# Editing a nanobody against a HicA family toxin

A greasy leucine, set among the lysines of a helix, is the landmark of this site on a HicA family addiction module toxin from Candidatus Atribacteria bacterium HGW-Atribacteria-1. The binder is a nanobody of 121 residues. All structures here are computed rather than measured, so read every effect on binding as a prediction.

The target sequence: MSKYPIISGKRLIKALLKEGYIVYKGRRGKLGKGSHVSMKHPNNNRIITIVPNTSKDITKGLLATIRRQLNLSKEEFIKILSNS

The starting binder: QVQLVESGGGLVQAGGSLRLSCAASGFTSGVDFEHWYRQAPGKEREWVAAIYSPSGRTHYADSVKGRFTISRDNAKNTVYLQMNSLKPEDTAVYYCNVVHIDPNDDITQYWGQGTQVTVSA

Structure prediction before any mutation:
């Protein structure tokens, strides 16, 4: 039974970028000024999530919510997170 | 001073090829996440391709997969978009985009000014 790894919001954003997810409505300049970063699937505009832009670890409950919003299986999501 | 300079756009007939370049300068640390976007007249800007430089991992929009190739020359700090089998629907202004993550994990987004690609029937 796979477990969610411990990961911060900022590291999750990096992991999603590595997997090909893109910043949605990102402005030119520093994105860290907002408390959250909107991200979307590059090929499906309906697959969107919001990630806390924080150095603090994301709760398991919030990780599960983000996974479901991204329409990912638990196994797929854990693989993405392990690449952070 | 951070700069992204695109080049290589132009007019080409359907079925032809073009190679776009984006030279990045002024970054004090590595540039890891590089993207191409495009915007056709009357449409929203759409993502085209991505490269994560350390691993060379690439991703493509479904509409260009198999026809376009993103690559990077780390020595020149330049990213390329090789566009083959071009179609009239590929006509757009193409934009280079960098998502830079500094050592404090702060995220900054940069855009080039764009280069026009026109594909005639």
């Amino acid at each position: 039974m796979s477990k969610y790894p411990i990961i911060s919001g900022k590291r999750l954003i990096k992991a999603l970028l590595k997997e090909g997810y893109i910043v949605y409505k990102g402005r030119r300049g520093k994105l860290g000024k907002g408390s959250h970063v909107s991200m979307k699937h590059p090929n499906n505009n309906r697959i969107i999530t919001i990630v806390p832009n924080t150095s603090k670890d994301i709760t398991k409950g919030l990780l599960a919510t983000i996974r479901r919003q991204l329409n990912l299986s638990k196994e797929e999501f854990i693989k993405i997170l392990s690449n952070s | 001073q951070v700069q992204l300079v695109e080049s290589g756009g132009g007019l080409v007939q359907a079925g032809g090829s073009l190679r776009l370049s984006c030279a990045a300068s002024g970054f004090t640390s590595g540039v890891d996440f590089e993207h191409w976007y495009r915007q056709a007249p009357g449409k929203e800007r759409e993502w085209v391709a991505a490269i994560y430089s350390p691993s060379g991992r690439t991703h493509y929009a479904d509409s260009v997969k198999g026809r376009f190739t993103i690559s990077r020359d780390n020595a020149k700090n330049t990213v390329y978009l090789q566009m083959n089998s071009l179609k009239p629907e590929d006509t757009a202004v193409y934009y280079c985009n960098v998502v830079h993550i500094d050592p404090n994990d702060d995220i900054t987004q940069y855009w080039g000014q764009g280069t026009q690609v026109t594909v005639s029937a």

Residues are numbered sequentially along each chain, not by an antibody scheme. The leucine is the target's L17, and its helical neighbors include K10, R11, I13, K14, K18 and E19. Loops supply the rest of the site, including I22, V23, the stretch from R28 to L31, P42 and N43. Each trial edits the incumbent, the best binder so far, and is compared with it.

## Trial 1: R57->Y and I107->D

What consequence do R57->Y and I107->D have for predicted binding?

It becomes much weaker. In the incumbent, R57 in CDR2 forms a salt bridge with target E19, while I107 in CDR3 rests against target I13 and L31 and shares a backbone hydrogen bond with L31. The variant cannot be placed reliably on the target. A carboxylate among greasy side chains is a plausible cause, but the lost arginine may also matter. The starting design stays.

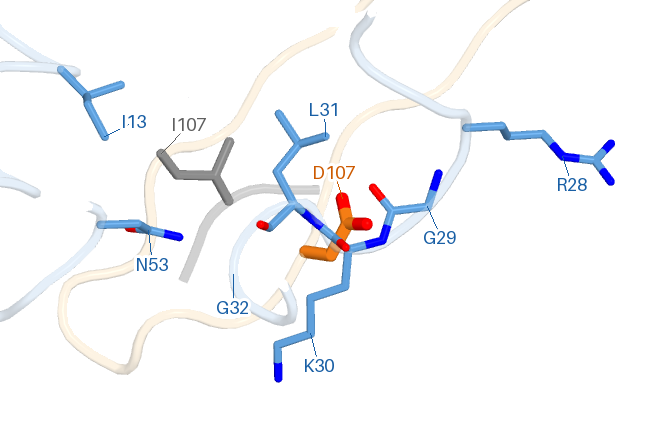
I107->D laid onto the earlier pose near target I13 and L31, with the old side chain gray, the new one orange and target residues blue. Throughout, dashed lines are the polar contacts of just the one model drawn; the text follows the consensus of the predictions, so the two can differ.

## Trial 2: F33->W and T108->N

Is the variant with F33->W and T108->N expected to bind more tightly than the incumbent?

No, far less tightly. Binder F33 in CDR1 lies against target K14, L17 and K18, and T108 in CDR3 touches target G29 and K30. The variant has no dependable pose, so there are no new contacts to show which edit is responsible. Neither is kept.

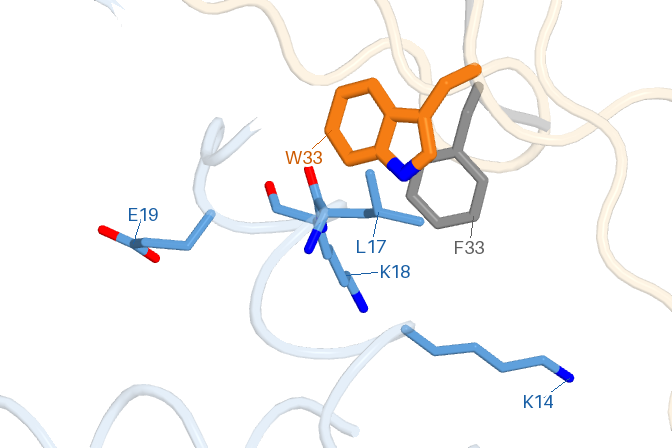
F33->W with target K14, L17, K18 and E19.

## Trial 3: F33->W and D105->M

Weaker or stronger in the model: the binder with F33->W and D105->M?

Much weaker. Binder D105 in CDR3 touches target K10 and R11 and forms a salt bridge with R11, which methionine cannot do. Again no trustworthy pose emerges. Tryptophan at 33 is common to this trial and the previous one, which makes it a suspect, and the pair is dropped.

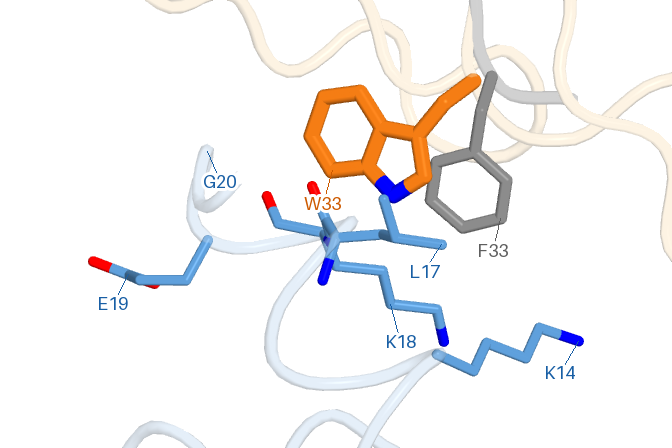
F33->W laid onto the earlier pose near target K14, L17 and K18.

## Trial 4: F33->Y and D105->F

Do F33->Y and D105->F improve predicted recognition of the target?

No, recognition worsens sharply. Binder Y33 keeps target L17 and K18 and hydrogen-bonds to the K18 backbone, but lets go of K14. Binder F105 leans on target K10 and K14, without the bridge to R11. New contacts form with target I22 and V23, while binder R57 loses its bridge to E19 and binder D62 a hydrogen bond to N43. The binder seems to shift at a net cost, and the incumbent stands.

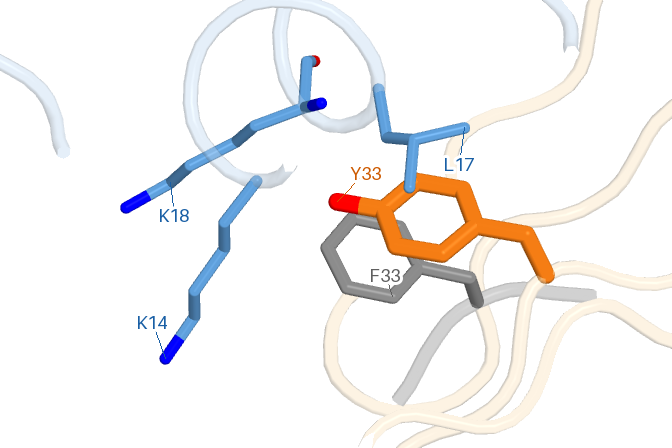
F33->Y with target K14, L17 and K18.

## Trial 5: F33->E

Is modeled binding impaired by F33->E?

Yes, severely, and the variant finds no convincing pose. Glutamate might seem a natural partner for target K14 and K18, but the phenylalanine also covers L17, and lysines have long hydrocarbon stems that suit a ring. This single edit suggests that the pocket needs nonpolar surface more than opposite charge. F33 stays.

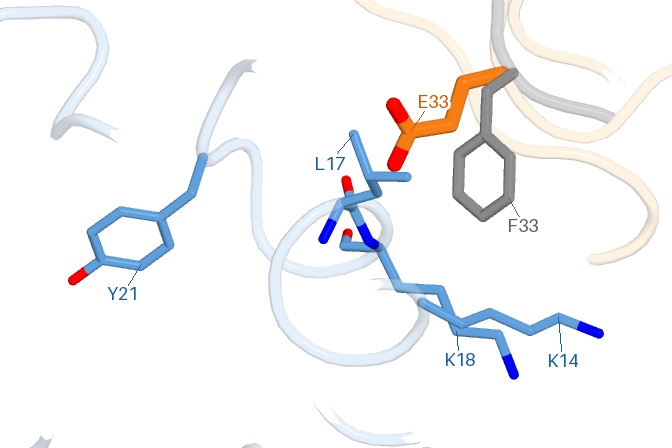
F33->E laid onto the earlier pose near target K14, L17, K18 and Y21.

## Trial 6: R57->W and H59->E

Which better describes the variant with R57->W and H59->E: a stronger predicted binder than the incumbent, or a weaker one?

Neither; it binds about equivalently. Binder W57 trades the bridge to target E19 for contact with G20. Binder H59, also in CDR2, touched target E19 and G20 and hydrogen-bonded to the K18 backbone, whereas E59 only grazes N43. Binder Y37 and V99 gain contacts with target V23, perhaps offsetting these and other losses. The edits are not adopted.

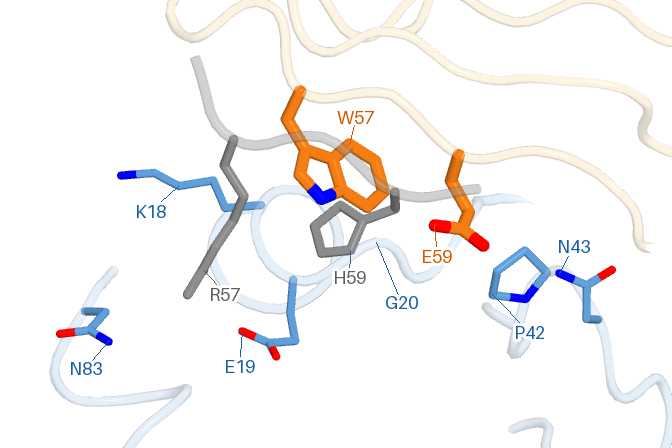
H59->E and R57->W with target K18, E19, G20 and N43.

## Trial 7: V31->D

What consequence does V31->D have for predicted binding?

It becomes stronger. Binder V31 in CDR1 has no lasting contact with the target, but D31 forms a salt bridge with target K14. The gain probably comes from pairing a charge at a previously idle position while leaving the ring at 33 in place. This variant becomes the incumbent.

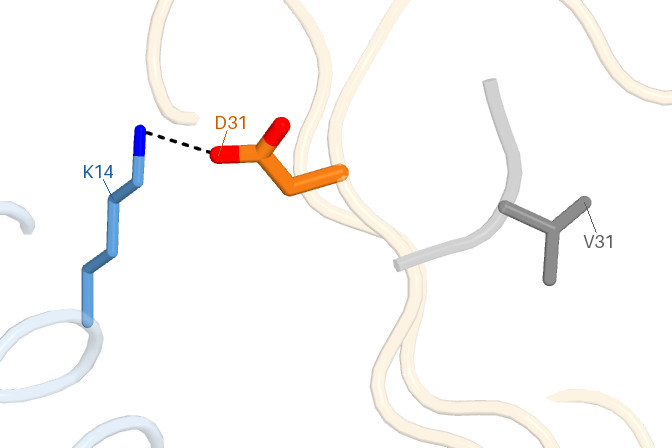
V31->D with target K14, the old binder laid onto the new pose.

## Trial 8: F33->L and R57->Y

Is the variant with F33->L and R57->Y expected to bind more tightly than the incumbent?

No, much less tightly. Binder F33 now touches target L17 and K18, and the smaller leucine reaches only L17. Binder Y57 gives up the bridge to target E19 and merely brushes K18. Framework residues Y60 and D62 also lose hydrogen bonds to target N43. The blame cannot be divided between the edits, and both are discarded.

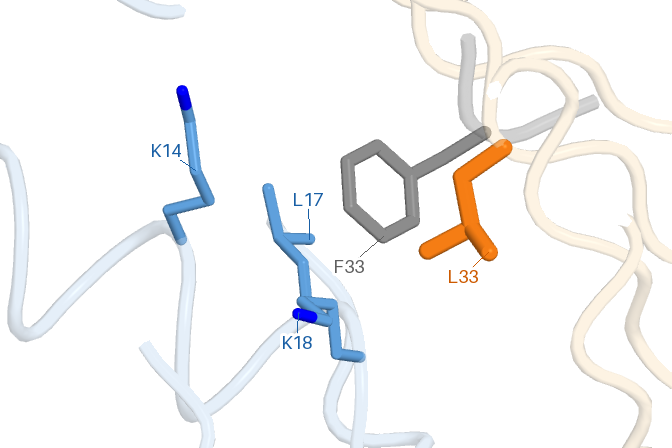
F33->L with target K14, L17 and K18.

## Trial 9: F33->W

Weaker or stronger in the model: the binder with F33->W alone?

Much weaker. Binder W33 still touches target L17 and K18 and adds a hydrogen bond to the L17 backbone. However, binder D31 loses its bridge to K14 and binder D62 a hydrogen bond to N43, while new contacts appear at target I22, V23 and K25. The larger ring apparently pushes the binder into a poorer fit, so phenylalanine is retained.

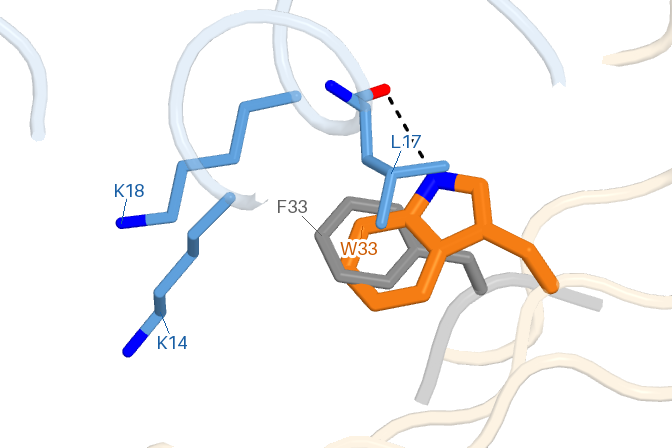
F33->W with target K14, L17 and K18.

## Trial 10: Y52->W and I101->R

Do Y52->W and I101->R improve predicted recognition of the target?

No, recognition is far worse. In CDR2, W52 touches target K18 just as the tyrosine does. In CDR3, R101 keeps the isoleucine's contact with target K14 but brings a positive charge close to that lysine. Repulsion is the likelier explanation, though the edits are not tested apart. The incumbent remains.

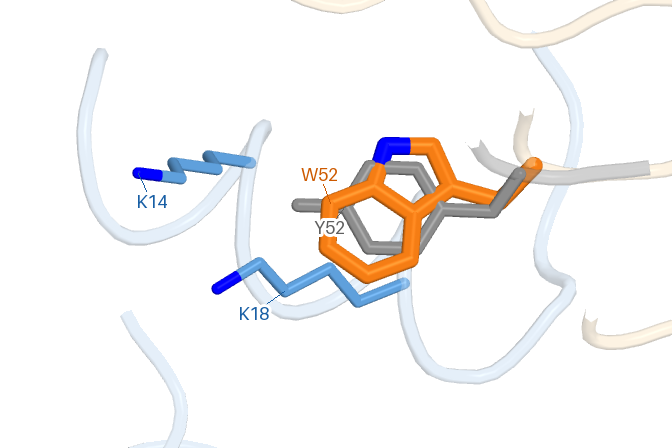
Y52->W with target K14 and K18.

## Trial 11: F33->M and Y52->R

Is modeled binding impaired by F33->M and Y52->R?

Yes, it is impaired. Binder M33 preserves the contacts with target L17 and K18. Binder R52 leaves K18 to touch L17 and hydrogen-bond to the backbones of target L17 and Y21, while binder D62 loosens its hold on N43. The new bonds may not repay the removal of two aromatic rings from around K18. Neither edit is kept.

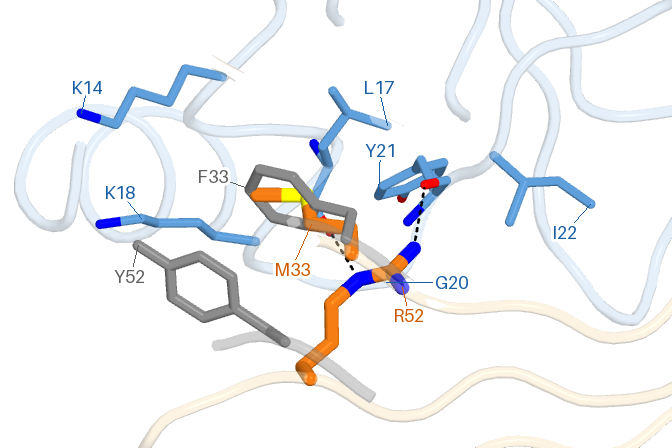
Y52->R and F33->M with target L17, K18 and Y21.

## Trial 12: F33->L and I107->K

Which better describes the variant with F33->L and I107->K: a stronger predicted binder than the incumbent, or a weaker one?

A far weaker one, with no reliable pose. Binder F33 loses the ring that meets target L17 and K18, and I107, which rests on target I13, becomes a positive residue facing a basic site. Either change could be costly, and both are rejected.

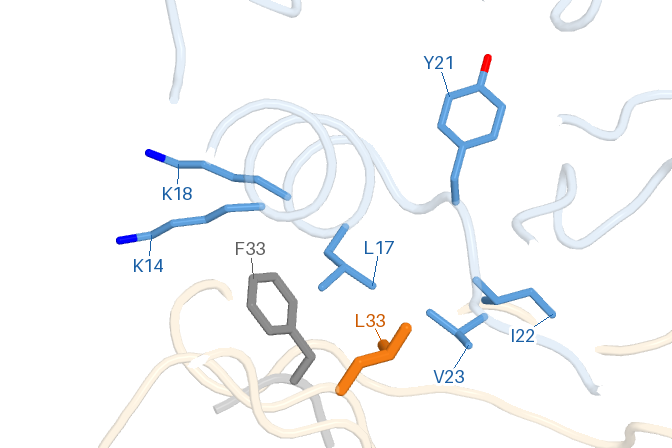
F33->L with target K14, L17, K18 and I22.

## Trial 13: R57->Q

What consequence does R57->Q have for predicted binding?

Essentially none. The salt bridge to target E19 disappears, and binder Q57 only skims K18. As in trial 6, that bridge looks dispensable, perhaps because water competes well for both charges. The incumbent keeps R57.

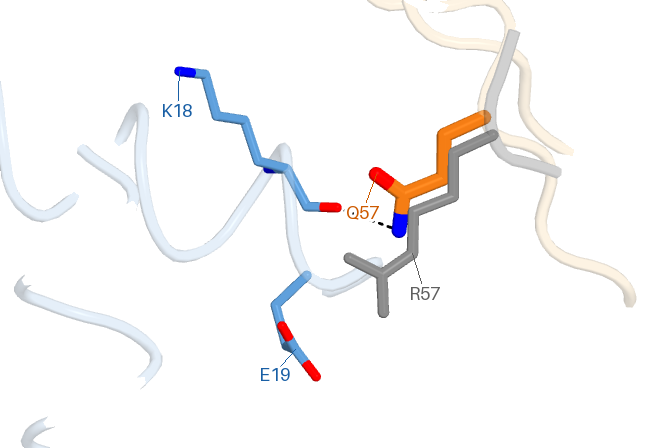
R57->Q with target K18 and E19.

## Trial 14: V99->T and D105->N

Is the variant with V99->T and D105->N expected to bind more tightly than the incumbent?

No, about as tightly. Binder V99 in CDR3 lightly touches target L17 and V23, and threonine grazes only L17. Binder N105 keeps target K10 but loses R11 and the salt bridge. Meanwhile binder D106 gains a bridge to target K30 and W111 meets R28, which may compensate. The incumbent is unchanged.

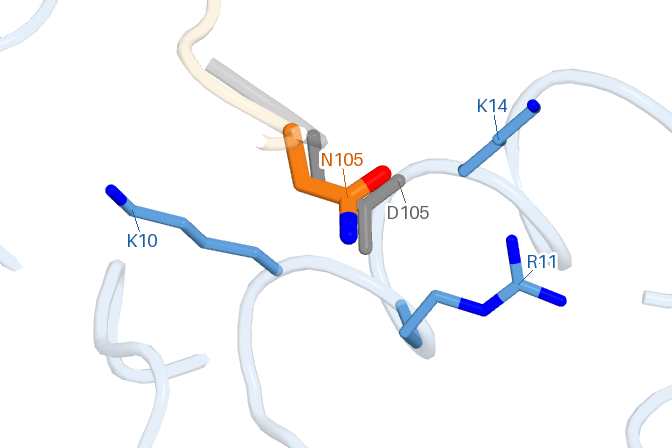
D105->N with target K10, R11 and K14.

## Trial 15: V99->R and D105->W

Weaker or stronger in the model: the binder with V99->R and D105->W?

Much weaker, and its placement is uncertain. Arginine brings bulk and positive charge to a position near target L17 and V23, while tryptophan replaces the small acid paired with target R11. Trial 14 tolerates small replacements at both positions, so size or positive charge may be the trouble. Both edits are dropped.

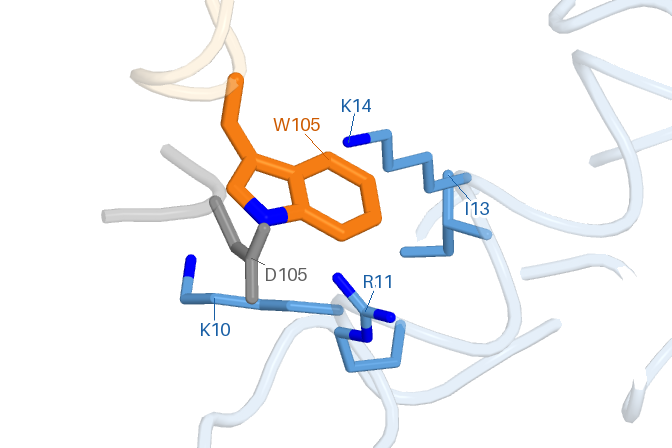
D105->W with target K10, R11, I13 and K14.

## Trial 16: I107->M and T108->S

Do I107->M and T108->S improve predicted recognition of the target?

Yes, recognition improves. Binder I107 rests on target I13, whereas M107 reaches L31 and V37. Neither threonine nor serine at 108 makes a steady contact here, and binder D31 now lies against target K14 as well as bridging to it. A flexible, uncharged methionine plausibly fits this greasy patch better, though the credit belongs to the pair. Both edits enter the incumbent.

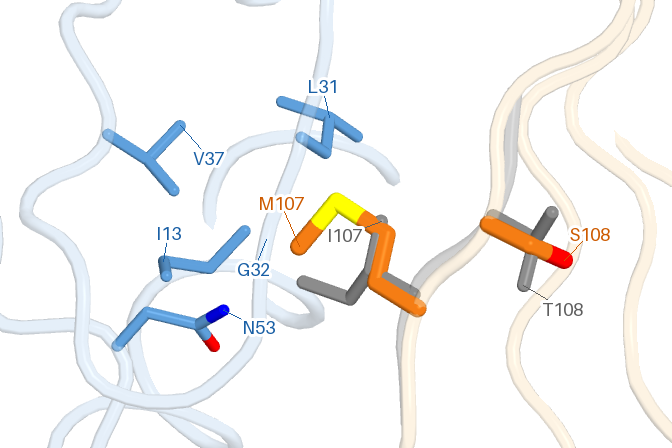
I107->M and T108->S with target I13, L31 and V37.

## Trial 17: P54->G and V99->D

Is modeled binding impaired by P54->G and V99->D?

Not at all; it is enhanced. Position 54 in CDR2 makes no steady contact before or after. Binder V99 grazes target L17 and L31, and D99 grazes L17 and V23. Elsewhere, binder M107 gains target V23 and S108 gains G29. The edited residues' own contacts do not explain the improvement; a freer loop or more negative charge facing a basic target might. Both edits are carried forward.

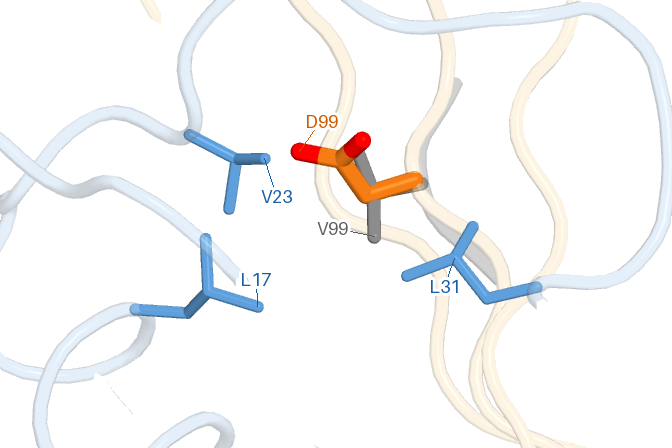
V99->D with target L17, V23 and L31.

## Trial 18: D105->R

Which better describes the D105->R variant: a stronger predicted binder than the incumbent, or a weaker one?

A much weaker one. Binder D105 touches target K10 and bridges to R11, but arginine hardly reaches K10. Binder D106 loses its bridge to target K30, and M107 its backbone bond to L31, despite new contacts at target K18 and G29. A long, positive side chain beside these basic residues probably dislodges CDR3. D105 stays.

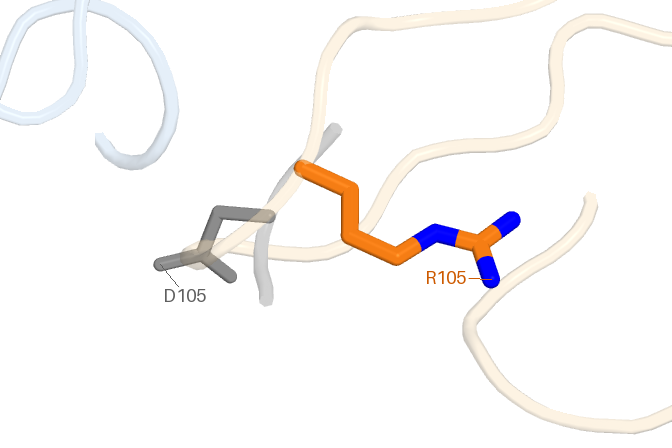
D105->R, the old binder laid onto the new pose, with no target residue close enough to be drawn.

## Trial 19: F33->V and Y110->I

What consequence do F33->V and Y110->I have for predicted binding?

It becomes far weaker. Binder F33 spans target K14, L17 and K18, but valine reaches only L17. In CDR3, Y110 lies against target R28, and isoleucine loses that contact. The CDR3 bridge to target K30 and backbone bond to L31 also go. Both rings may matter, and the incumbent keeps them.

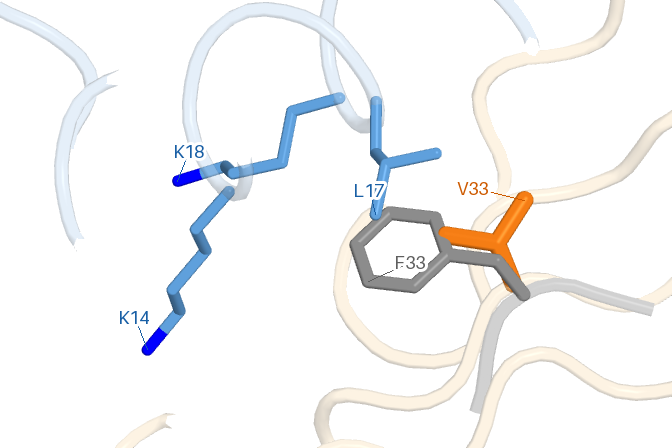
F33->V with target K14, L17 and K18.

## What this target wants from a binder

The best design is the one from trial 17, carrying V31->D, P54->G, V99->D, I107->M and T108->S. It is predicted to bind far better than the start, and its interface is modeled with confidence.

Its sequence: QVQLVESGGGLVQAGGSLRLSCAASGFTSGDDFEHWYRQAPGKEREWVAAIYSGSGRTHYADSVKGRFTISRDNAKNTVYLQMNSLKPEDTAVYYCNVDHIDPNDDMSQYWGQGTQVTVSA

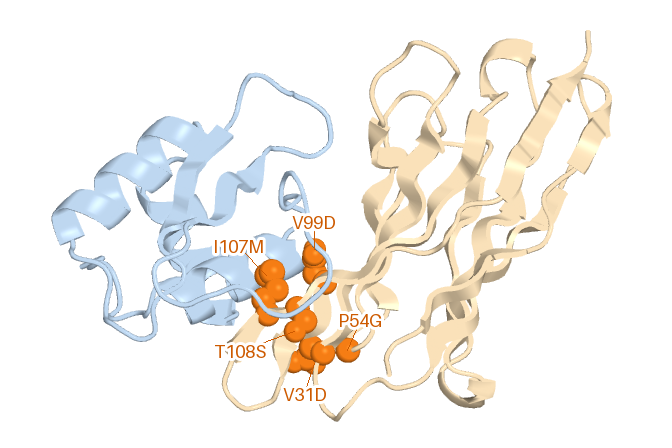
The final complex, with the target pale blue, the binder pale orange and side chains that differ from the start as orange spheres.

The predictions favor phenylalanine at binder position 33, covering target L17 and the stems of K14 and K18. Every variant that replaces it does worse, although only glutamate and tryptophan are tested alone. They also favor an uncharged, greasy residue at 107, with methionine meeting target V23 and L31 while the CDR3 backbone bonds to G29 and L31.

Around these nonpolar contacts, the models favor small acids facing the target's bases: binder D31 to K14, D105 to R11, and D106 to K10 and K30. Asparagine at 105 appears tolerable, and the bridge from binder R57 to target E19 appears optional. Binder Y52 on K18, I101 on K14 and Y110 on R28 complete the loop contacts, while framework W47 meets target I22 and P42, and Y60 and D62 hold N43.

The predictions argue against any tested swap at 33 and against positive charge at 105. Less directly, since those edits come in pairs, they also argue against bulky rings at 105, arginine at 99 or 101, and either charge at 107.